Scientist: The surface this nanobody covers is a largely hydrophobic helix face and its neighbouring loops, on a PAD1/JAB1 superfamily metal-dependent protease from Nitrososphaerota.

The target is: MNILVLGGNTRELLSSHAAASEPHESCALLFGDEQEDRTVVREVYPARNADESPVSFSISPEELIRGYVKAGEMGLDVVGIFHSHPSSEAAPSGKDRQYMITNPVPWLIYSGIDGSFRAYILDGDIAEIRVC

The starting nanobody is: QVQLVETGGGLVQAGGSLRLSCATSGFTIIFIPMGWYRQAPGKERELVASINKRGITNYADSVKGRFTISRDNAKNTISLEMNSLKPDDTAVYYCNIKDLLRDEDGNWGQGTQVTVSS

Backbone model:
């Protein structure tokens, strides 16, 4: 089981991004490094929610490409993905689960209701991991 | 604009080989994990092979040892060498960015048909 370490001001950047996107879901790519038992987030790459929806998100192919190129130029990997739930708990929805089955990176979810961050990975099934 | 063009499909007898190619334009693949997917009639699209920016590969169990993915960053292409083909490999094959892509019609190319006869 991996631990997701949110370095620097990552939590503040993501919560501010989520607030600025309301009532829509916000999303971002997480840049960093994978280490032994942990993934370390070093930079946040805010992305536009192409769905423009309060209950779903997507990132366009063009924006995914820009994110991957930016991470590579910084000597980092894309190690995870973030999105927010403005009006529900920080847990994967049915739509989130469909995304997750093809995307084995850590998923970080923020709840606008209680301000919590929770993270998940696909490890046979969807499992919660620790956020530090 | 991002474009992905798959070529190299065709009709082949079981035990035969094909080499698929994916030409990408509108972006460079240097830092991007890429994959080959396939979709058989009545089935969901599945990832069969992937290759990351460092050249590390992964394969679906059903194709391990038979398929080889490769990348050529200078030509902006990825390839899938398919050996020992089986009728169950019959599908339309697609290339795309690995990870984070929604399965929407607009996110995929035309694909290339591979048909393996018994």
């Amino acid at each position: 089981m991996n631990i997701l370490v949110l370095g620097g001001n990552t939590r503040e950047l993501l919560s501010s991004h989520a607030a600025a996107s309301e009532p829509h879901e916000s999303c971002a790519l997480l840049f960093g490094d994978e280490q032994e038992d942990r993934t370390v987030v070093r930079e946040v790459y805010p992305a536009r929610n192409a769905d423009e929806s309060p209950v779903s998100f997507s990132i366009s192919p063009e924006e995914l490409i820009r994110g991957y190129v930016k991470a590579g130029e910084m000597g980092l990997d894309v190690v995870g993905i973030f999105h927010s739930h403005p009006s529900s708990e920080a847990a994967p929805s049915g739509k989130d689960r469909q995304y997750m089955i093809t995307n084995p990176v850590p998923w970080l979810i923020y709840s606008g209701i209680d301000g919590s961050f929770r993270a998940y990975i696909l490890d046979g099934d969807i499992a919660e991991i620790r956020v530090c | 604009q991002v474009q992905l063009v798959e070529t190299g499909g065709g009709l082949v007898q079981a035990g035969g080989s094909l080499r698929l190619s994916c030409a990408t334009s509108g972006f460079t693949i240097i830092f991007i994990p890429m994959g080959w997917y396939r979709q058989a009639p009545g089935k969901e699209r599945e990832l069969v092979a992937s290759i990351n920016k460092r050249g590390i590969t992964n394969y679906a169990d059903s194709v391990k040892g038979r398929f080889t993915i490769s990348r050529d960053n200078a030509k902006n292409t990825i390839s899938l060498e398919m050996n020992s083909l089986k009728p169950d490999d019959t599908a339309v094959y697609y290339c795309n960015i690995k990870d984070l892509l929604r399965d929407e019609d607009g996110n995929w190319g035309q694909g290339t048909q591979v048909t393996v006869s018994s």

Numbering runs sequentially along each chain, with no antibody scheme. How do they meet?

Colleague: The nanobody's CDR1 lies along the target helix at I65, Y68, V69 and G72, CDR2 reaches target D77, and CDR3 extends toward target D51 and N103. All structures and changes in binding here are predicted, not measured.

Scientist: The first round mutates the binder's CDR1 with P33T. What happens?

Colleague: The modelled interface deteriorates sharply. P33 rests against target Y68, and with threonine the nanobody cannot be placed reliably. Proline may both stiffen the loop and offer the tyrosine a nonpolar face.

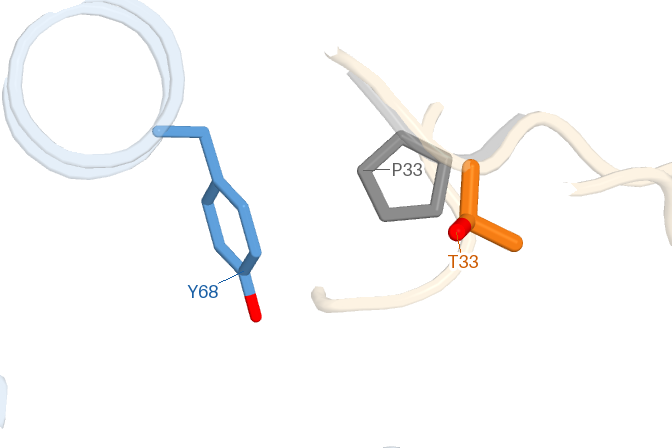
P33T beside target Y68, with the old side chain gray, the new one orange and target residues blue. Only one of the repeated predictions is pictured each time, with dashes for its possible hydrogen bonds; the discussion ignores those that don't recur across predictions.

Scientist: What about F27Q in CDR1 with L101F in CDR3?

Colleague: The pair is predicted to destabilize the complex severely. F27 covers target I65 and L101 meets target P61, but the variant has no trustworthy pose. Either the added polarity or the added bulk could be responsible.

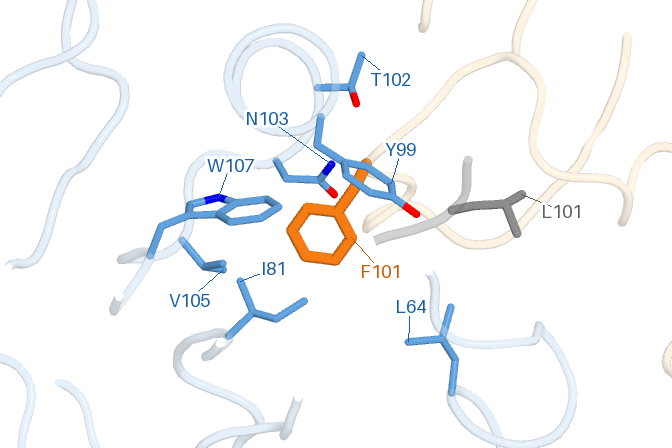
L101F laid onto the earlier pose, near target L64, I81 and W107.

Scientist: And P33Q?

Colleague: It is predicted to be strongly deleterious. The placement becomes uncertain, as with threonine, which suggests that polar side chains substitute poorly for proline against target Y68.

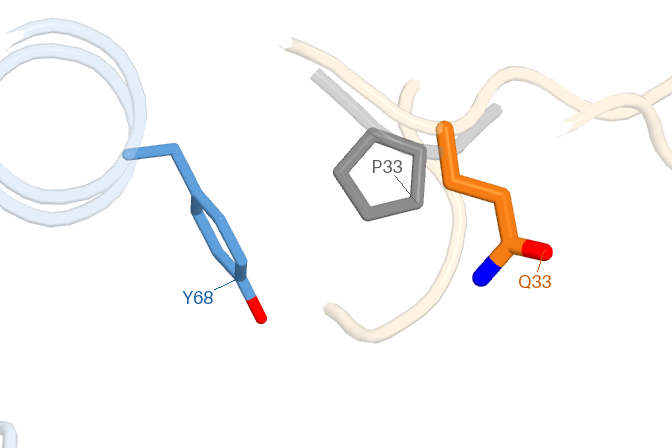
P33Q beside target Y68.

Scientist: What does L100V do in CDR3?

Colleague: The modelled interface deteriorates. Valine keeps the backbone hydrogen bond to target N103 but loses leucine's contact with target L64 and I81, probably because it is too short.

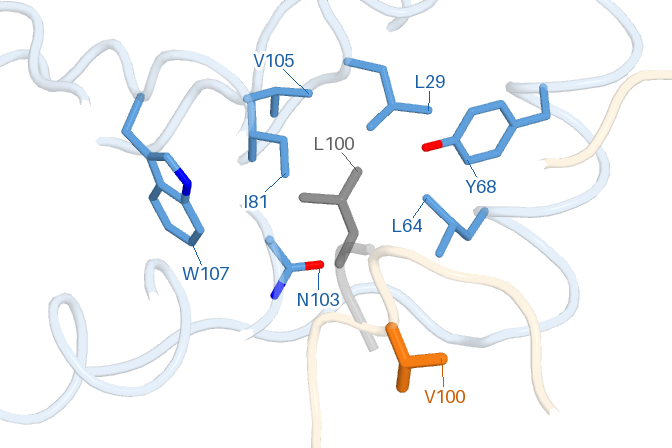
L100V with target L64, I81 and N103.

Scientist: Suppose L100V comes with F31S in CDR1.

Colleague: That is predicted to destabilize the complex. V100 again keeps only its backbone bond. F31 covers target V69 and G72, whereas serine just grazes target Y68 and V69. Since L100V is unfavorable alone, serine's share is unclear.

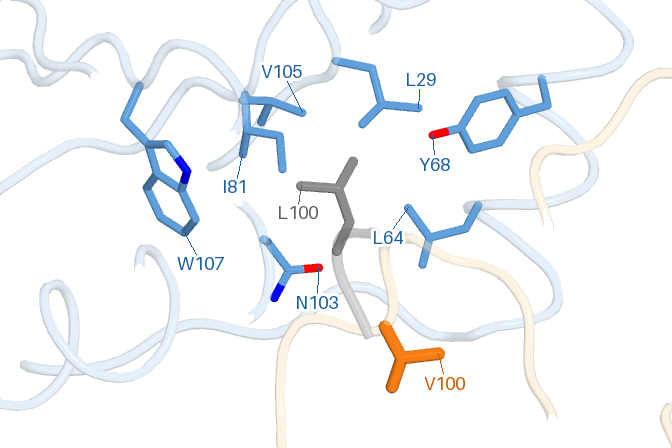
L100V near target L64, I81 and N103.

Scientist: How do F31L and I97V, in CDR1 and CDR3, fare?

Colleague: Together they are predicted to be deleterious. V97 keeps isoleucine's contact with target I65 and adds Y68, but L31 only skims the helix. Glycine leaves a flat spot at target G72 that may suit a ring better, though the two effects aren't separated.

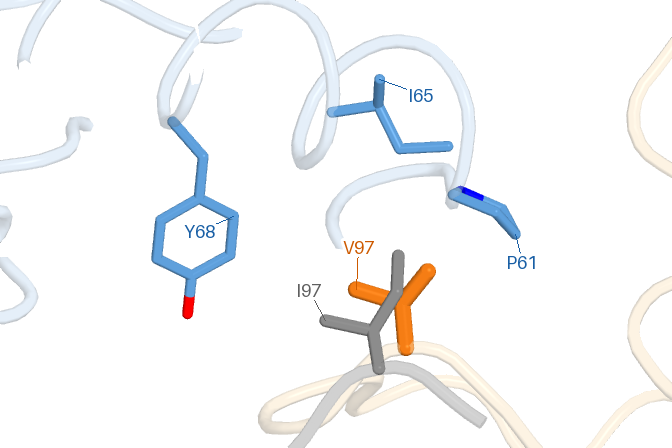
I97V with target P61, I65 and Y68.

Scientist: Next is K53Y, in CDR2.

Colleague: The modelled interface deteriorates. Lysine forms a salt bridge with target D77 and a hydrogen bond to the target's L76 backbone, while neutral tyrosine merely brushes that area. Binder L101 gains a bond to target N103, but binder V2 and R102 lose contacts. The positive charge seems to matter.

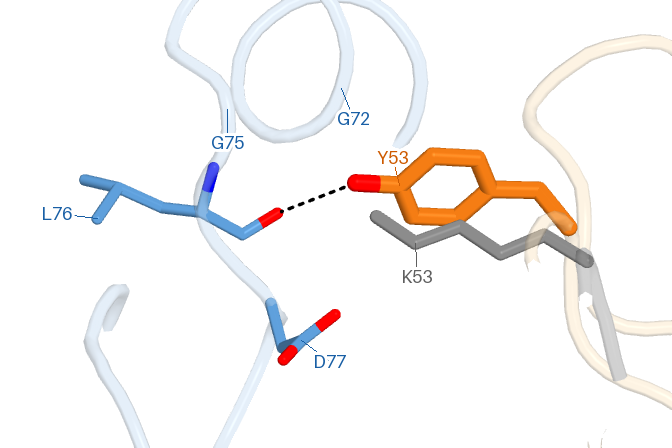
K53Y with target G72, G75, L76 and D77.

Scientist: What about F31R, I32P, I97T and R102K together?

Colleague: They are predicted to destabilize the complex greatly, leaving no dependable pose. The first three replace hydrophobic residues lying on the target helix, and the fourth alters the partner of target D51. No one mutation can be singled out.

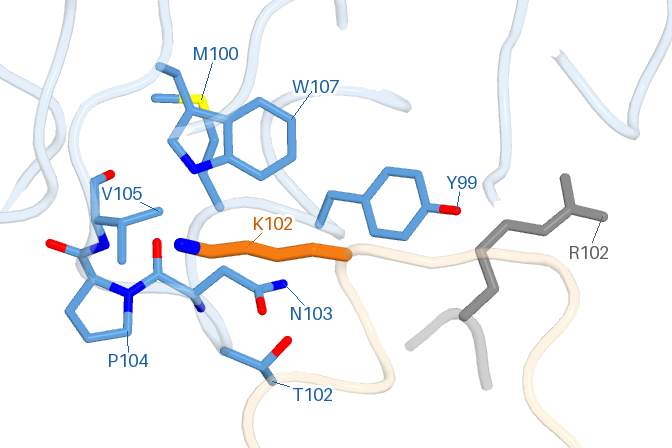
R102K laid onto the earlier pose, with target Y99, T102 and N103.

Scientist: And F31L with R102L?

Colleague: The pair is predicted to be highly deleterious. L31 again makes only glancing contact. Arginine's salt bridge to target D51 and its contacts with target S58 and Y99 give way to leucine against target P61. Binder I97 picks up target Y68, but that seems a poor trade for the charge pair.

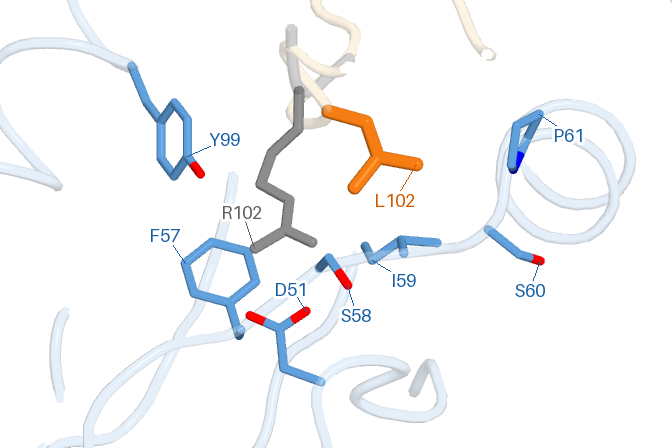
R102L with target D51, S58, P61 and Y99.

Scientist: What does F27W do?

Colleague: The modelled interface improves, making this the current lead. Tryptophan covers target I65 as phenylalanine does, while binder Q1 gains a backbone hydrogen bond to target E62 and binder V2 reaches target P61. The larger ring may help seat the N-terminus.

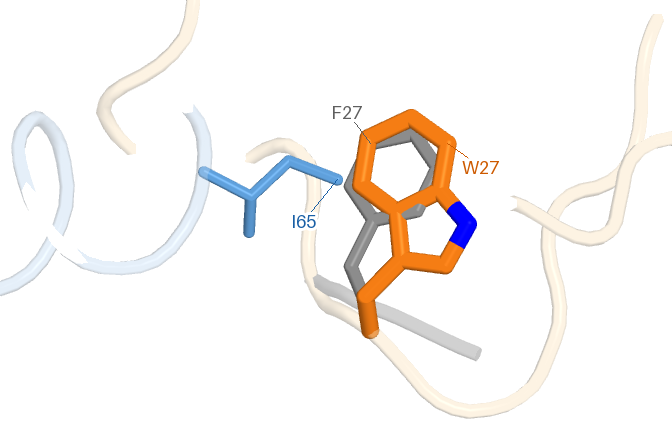
F27W against target I65.

Scientist: On that lead, how about I97T with L101F?

Colleague: The modelled interface deteriorates badly. In the lead, I97 meets target I65 and L101 meets target L64, but the variant cannot be positioned with confidence. A hydroxyl on the hydrophobic face or an oversized ring could each explain it.

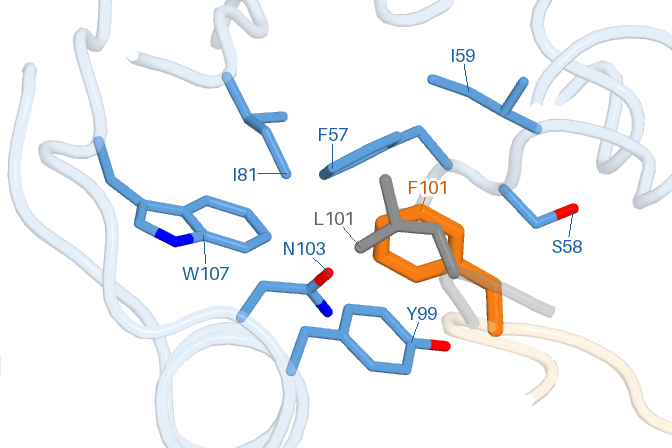
L101F with target F57, I59, I81 and W107.

Scientist: Then I32Y, K53W, R102Y and N107M?

Colleague: That set is predicted to be severely deleterious, with no reliable pose. It removes the positive charges facing target D77 and D51, enlarges the residue on target I65 and Y68, and changes a CDR3 contact with target P61. Any of these could contribute.

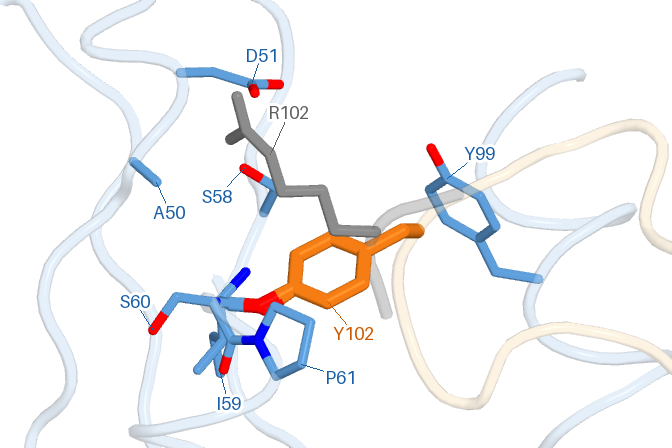
R102Y with target D51, S58 and Y99.

Scientist: What happens with W27F, K53Y, L100I and L101F?

Colleague: They are predicted to destabilize the complex substantially. F27 stays on target I65, I100 meets target P61 and bonds to N103, and F101 fills a pocket of target F57, I59, I81, Y99 and W107. However, Y53 trades the salt bridge for contact with target G72, and the N-terminal gains vanish. Filling a pocket doesn't guarantee a better design.

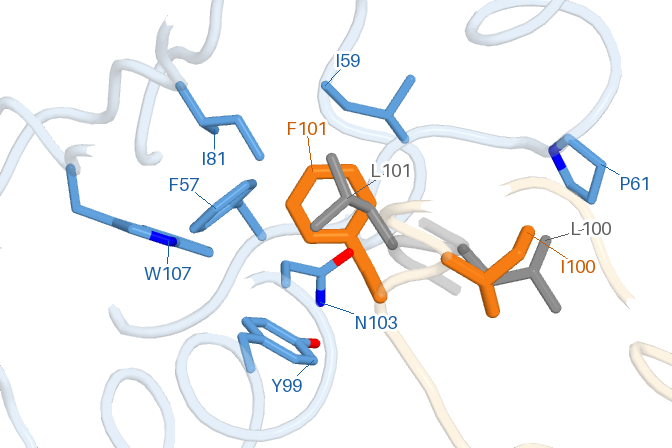
L101F and L100I with target F57, P61, N103 and W107.

Scientist: And F31V, D99G, L101I and D103N?

Colleague: The modelled interface deteriorates markedly, and the pose shifts. V31 loses the ring's coverage of target V69 and G72, and I101 only brushes target L64. Binder position 99 stays marginal, and 103 has no steady contact. Binder K98 and L100 find new contacts while the N-terminus loses some. Glycine may loosen CDR3, but that isn't isolated.

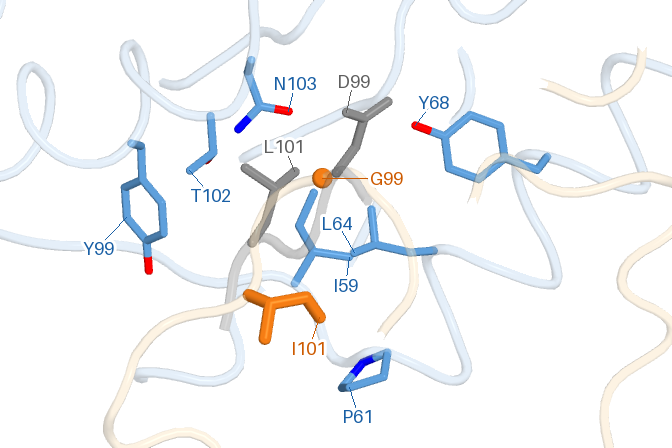
L101I and D99G with target L64, Y68, T102 and N103.

Scientist: What about F31Y, K98L, D99P and D105E?

Colleague: These are predicted to stabilize the complex, and all four enter the current lead. Y31 keeps a ring over target V69 and G72. Binder K98 and D99 hardly engage the target, whereas L98 lies against target T102 and P99 against target Y68, with backbone hydrogen bonds to target T102 and N103, respectively. Binder E105 makes no steady contact. Swapping two charges for nonpolar residues plausibly seats CDR3 better, but the credit belongs to the set.

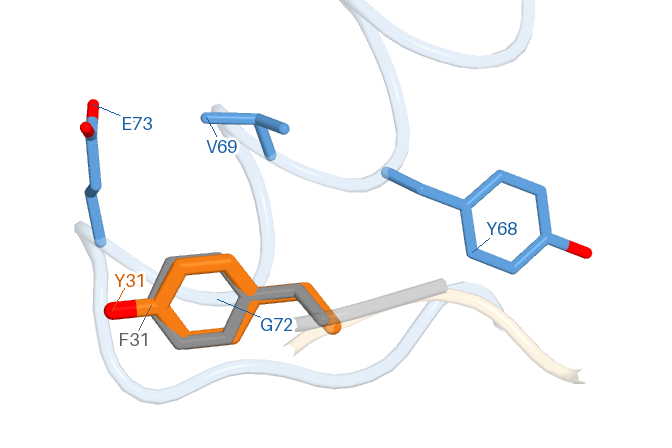
F31Y with target Y68, V69, G72 and E73.

Scientist: From there, W27F with L100I?

Colleague: The pair is predicted to be beneficial and becomes the current lead. F27 still covers target I65. I100 gives up leucine's contact with target P61, but its backbone bonds to target T102 as well as N103. Binder R102 gains target S60, while binder V2 loses contacts. Both mutations also appear in an unfavorable set, so the accompanying changes appear to matter.

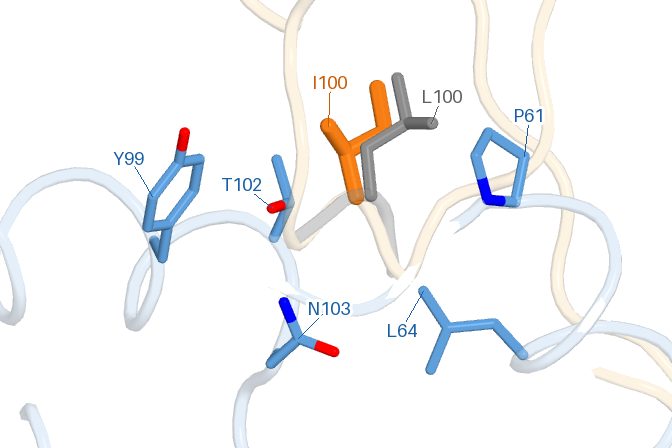
L100I with target P61, T102 and N103.

Scientist: What does P99Y do?

Colleague: The modelled interface deteriorates steeply. Tyrosine keeps proline's contact with target Y68 and adds target V78, I81, N103 and V105. Yet binder L98 and I100 lose their hold on target T102, and binder L101 loses its backbone pairing with target I59. Proline may maintain a loop shape that the large ring disturbs.

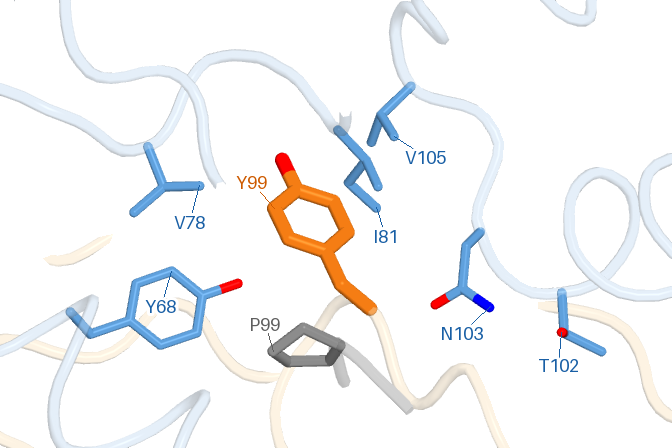
P99Y with target Y68, V78, I81 and N103.

Scientist: And I32L, P33W, L98T and R102L?

Colleague: They are predicted to be strongly deleterious. Binder position 32 moves from target I65 to Y68, and 33 from target Y68 to P104. T98 swaps contact with target T102 for a backbone bond to Y68. L102 lies against target S60 and P61, losing arginine's salt bridge to D51 and hydrogen bond to S58. The effects can't be apportioned.

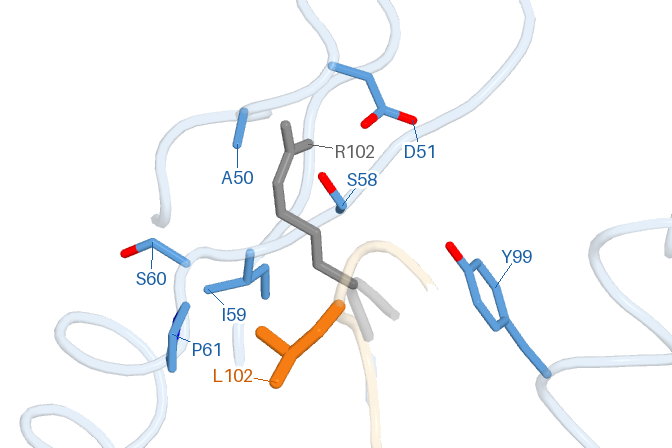
R102L with target D51, S58, S60 and P61.

Scientist: Which design comes out best overall?

Colleague: The one carrying F31Y, K98L, D99P, L100I and D105E, with position 27 back to phenylalanine. It is predicted to be far better than the start, with a confidently modelled interface.

Its sequence is: QVQLVETGGGLVQAGGSLRLSCATSGFTIIYIPMGWYRQAPGKERELVASINKRGITNYADSVKGRFTISRDNAKNTISLEMNSLKPDDTAVYYCNILPILRDEEGNWGQGTQVTVSS

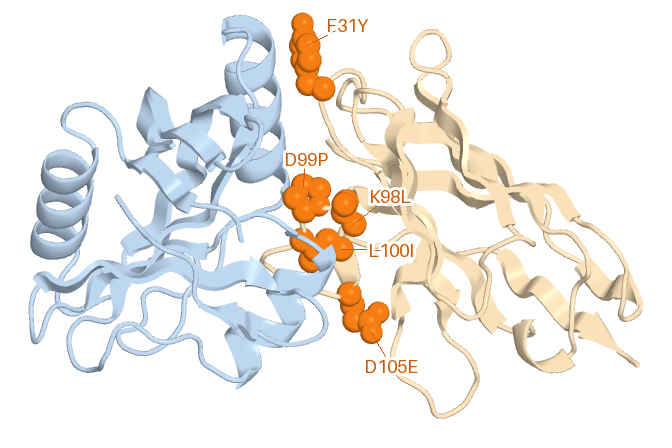
The final complex, with the target pale blue, the binder pale orange and side chains that differ from the start as orange spheres.

Scientist: So what does this target want from a binder?

Colleague: The predictions favor hydrophobic cover for its helix: an aromatic at binder 27 and isoleucines at 32 and 97 around target I65, an aromatic at binder 31 over target V69 and G72, and prolines at binder 33 and 99 against target Y68.

They favor a CDR3 with L98 against target T102, the I100 backbone bonded to target T102 and N103, and L101 in the pocket of target F57, I59, L64, I81, Y99 and W107. At the edges they favor positive charges, with binder K53 and R54 facing target D77 and binder R102 facing target D51.

On the binder, they argue against replacing either proline, shortening 100 to valine or removing the charge at 53. Non-aromatic residues at 31, phenylalanine at 101 and replacements of R102 also fare poorly, though only ever in combinations. Extra contacts appear to be worth little when they cost the loop's backbone hydrogen bonds or a salt bridge.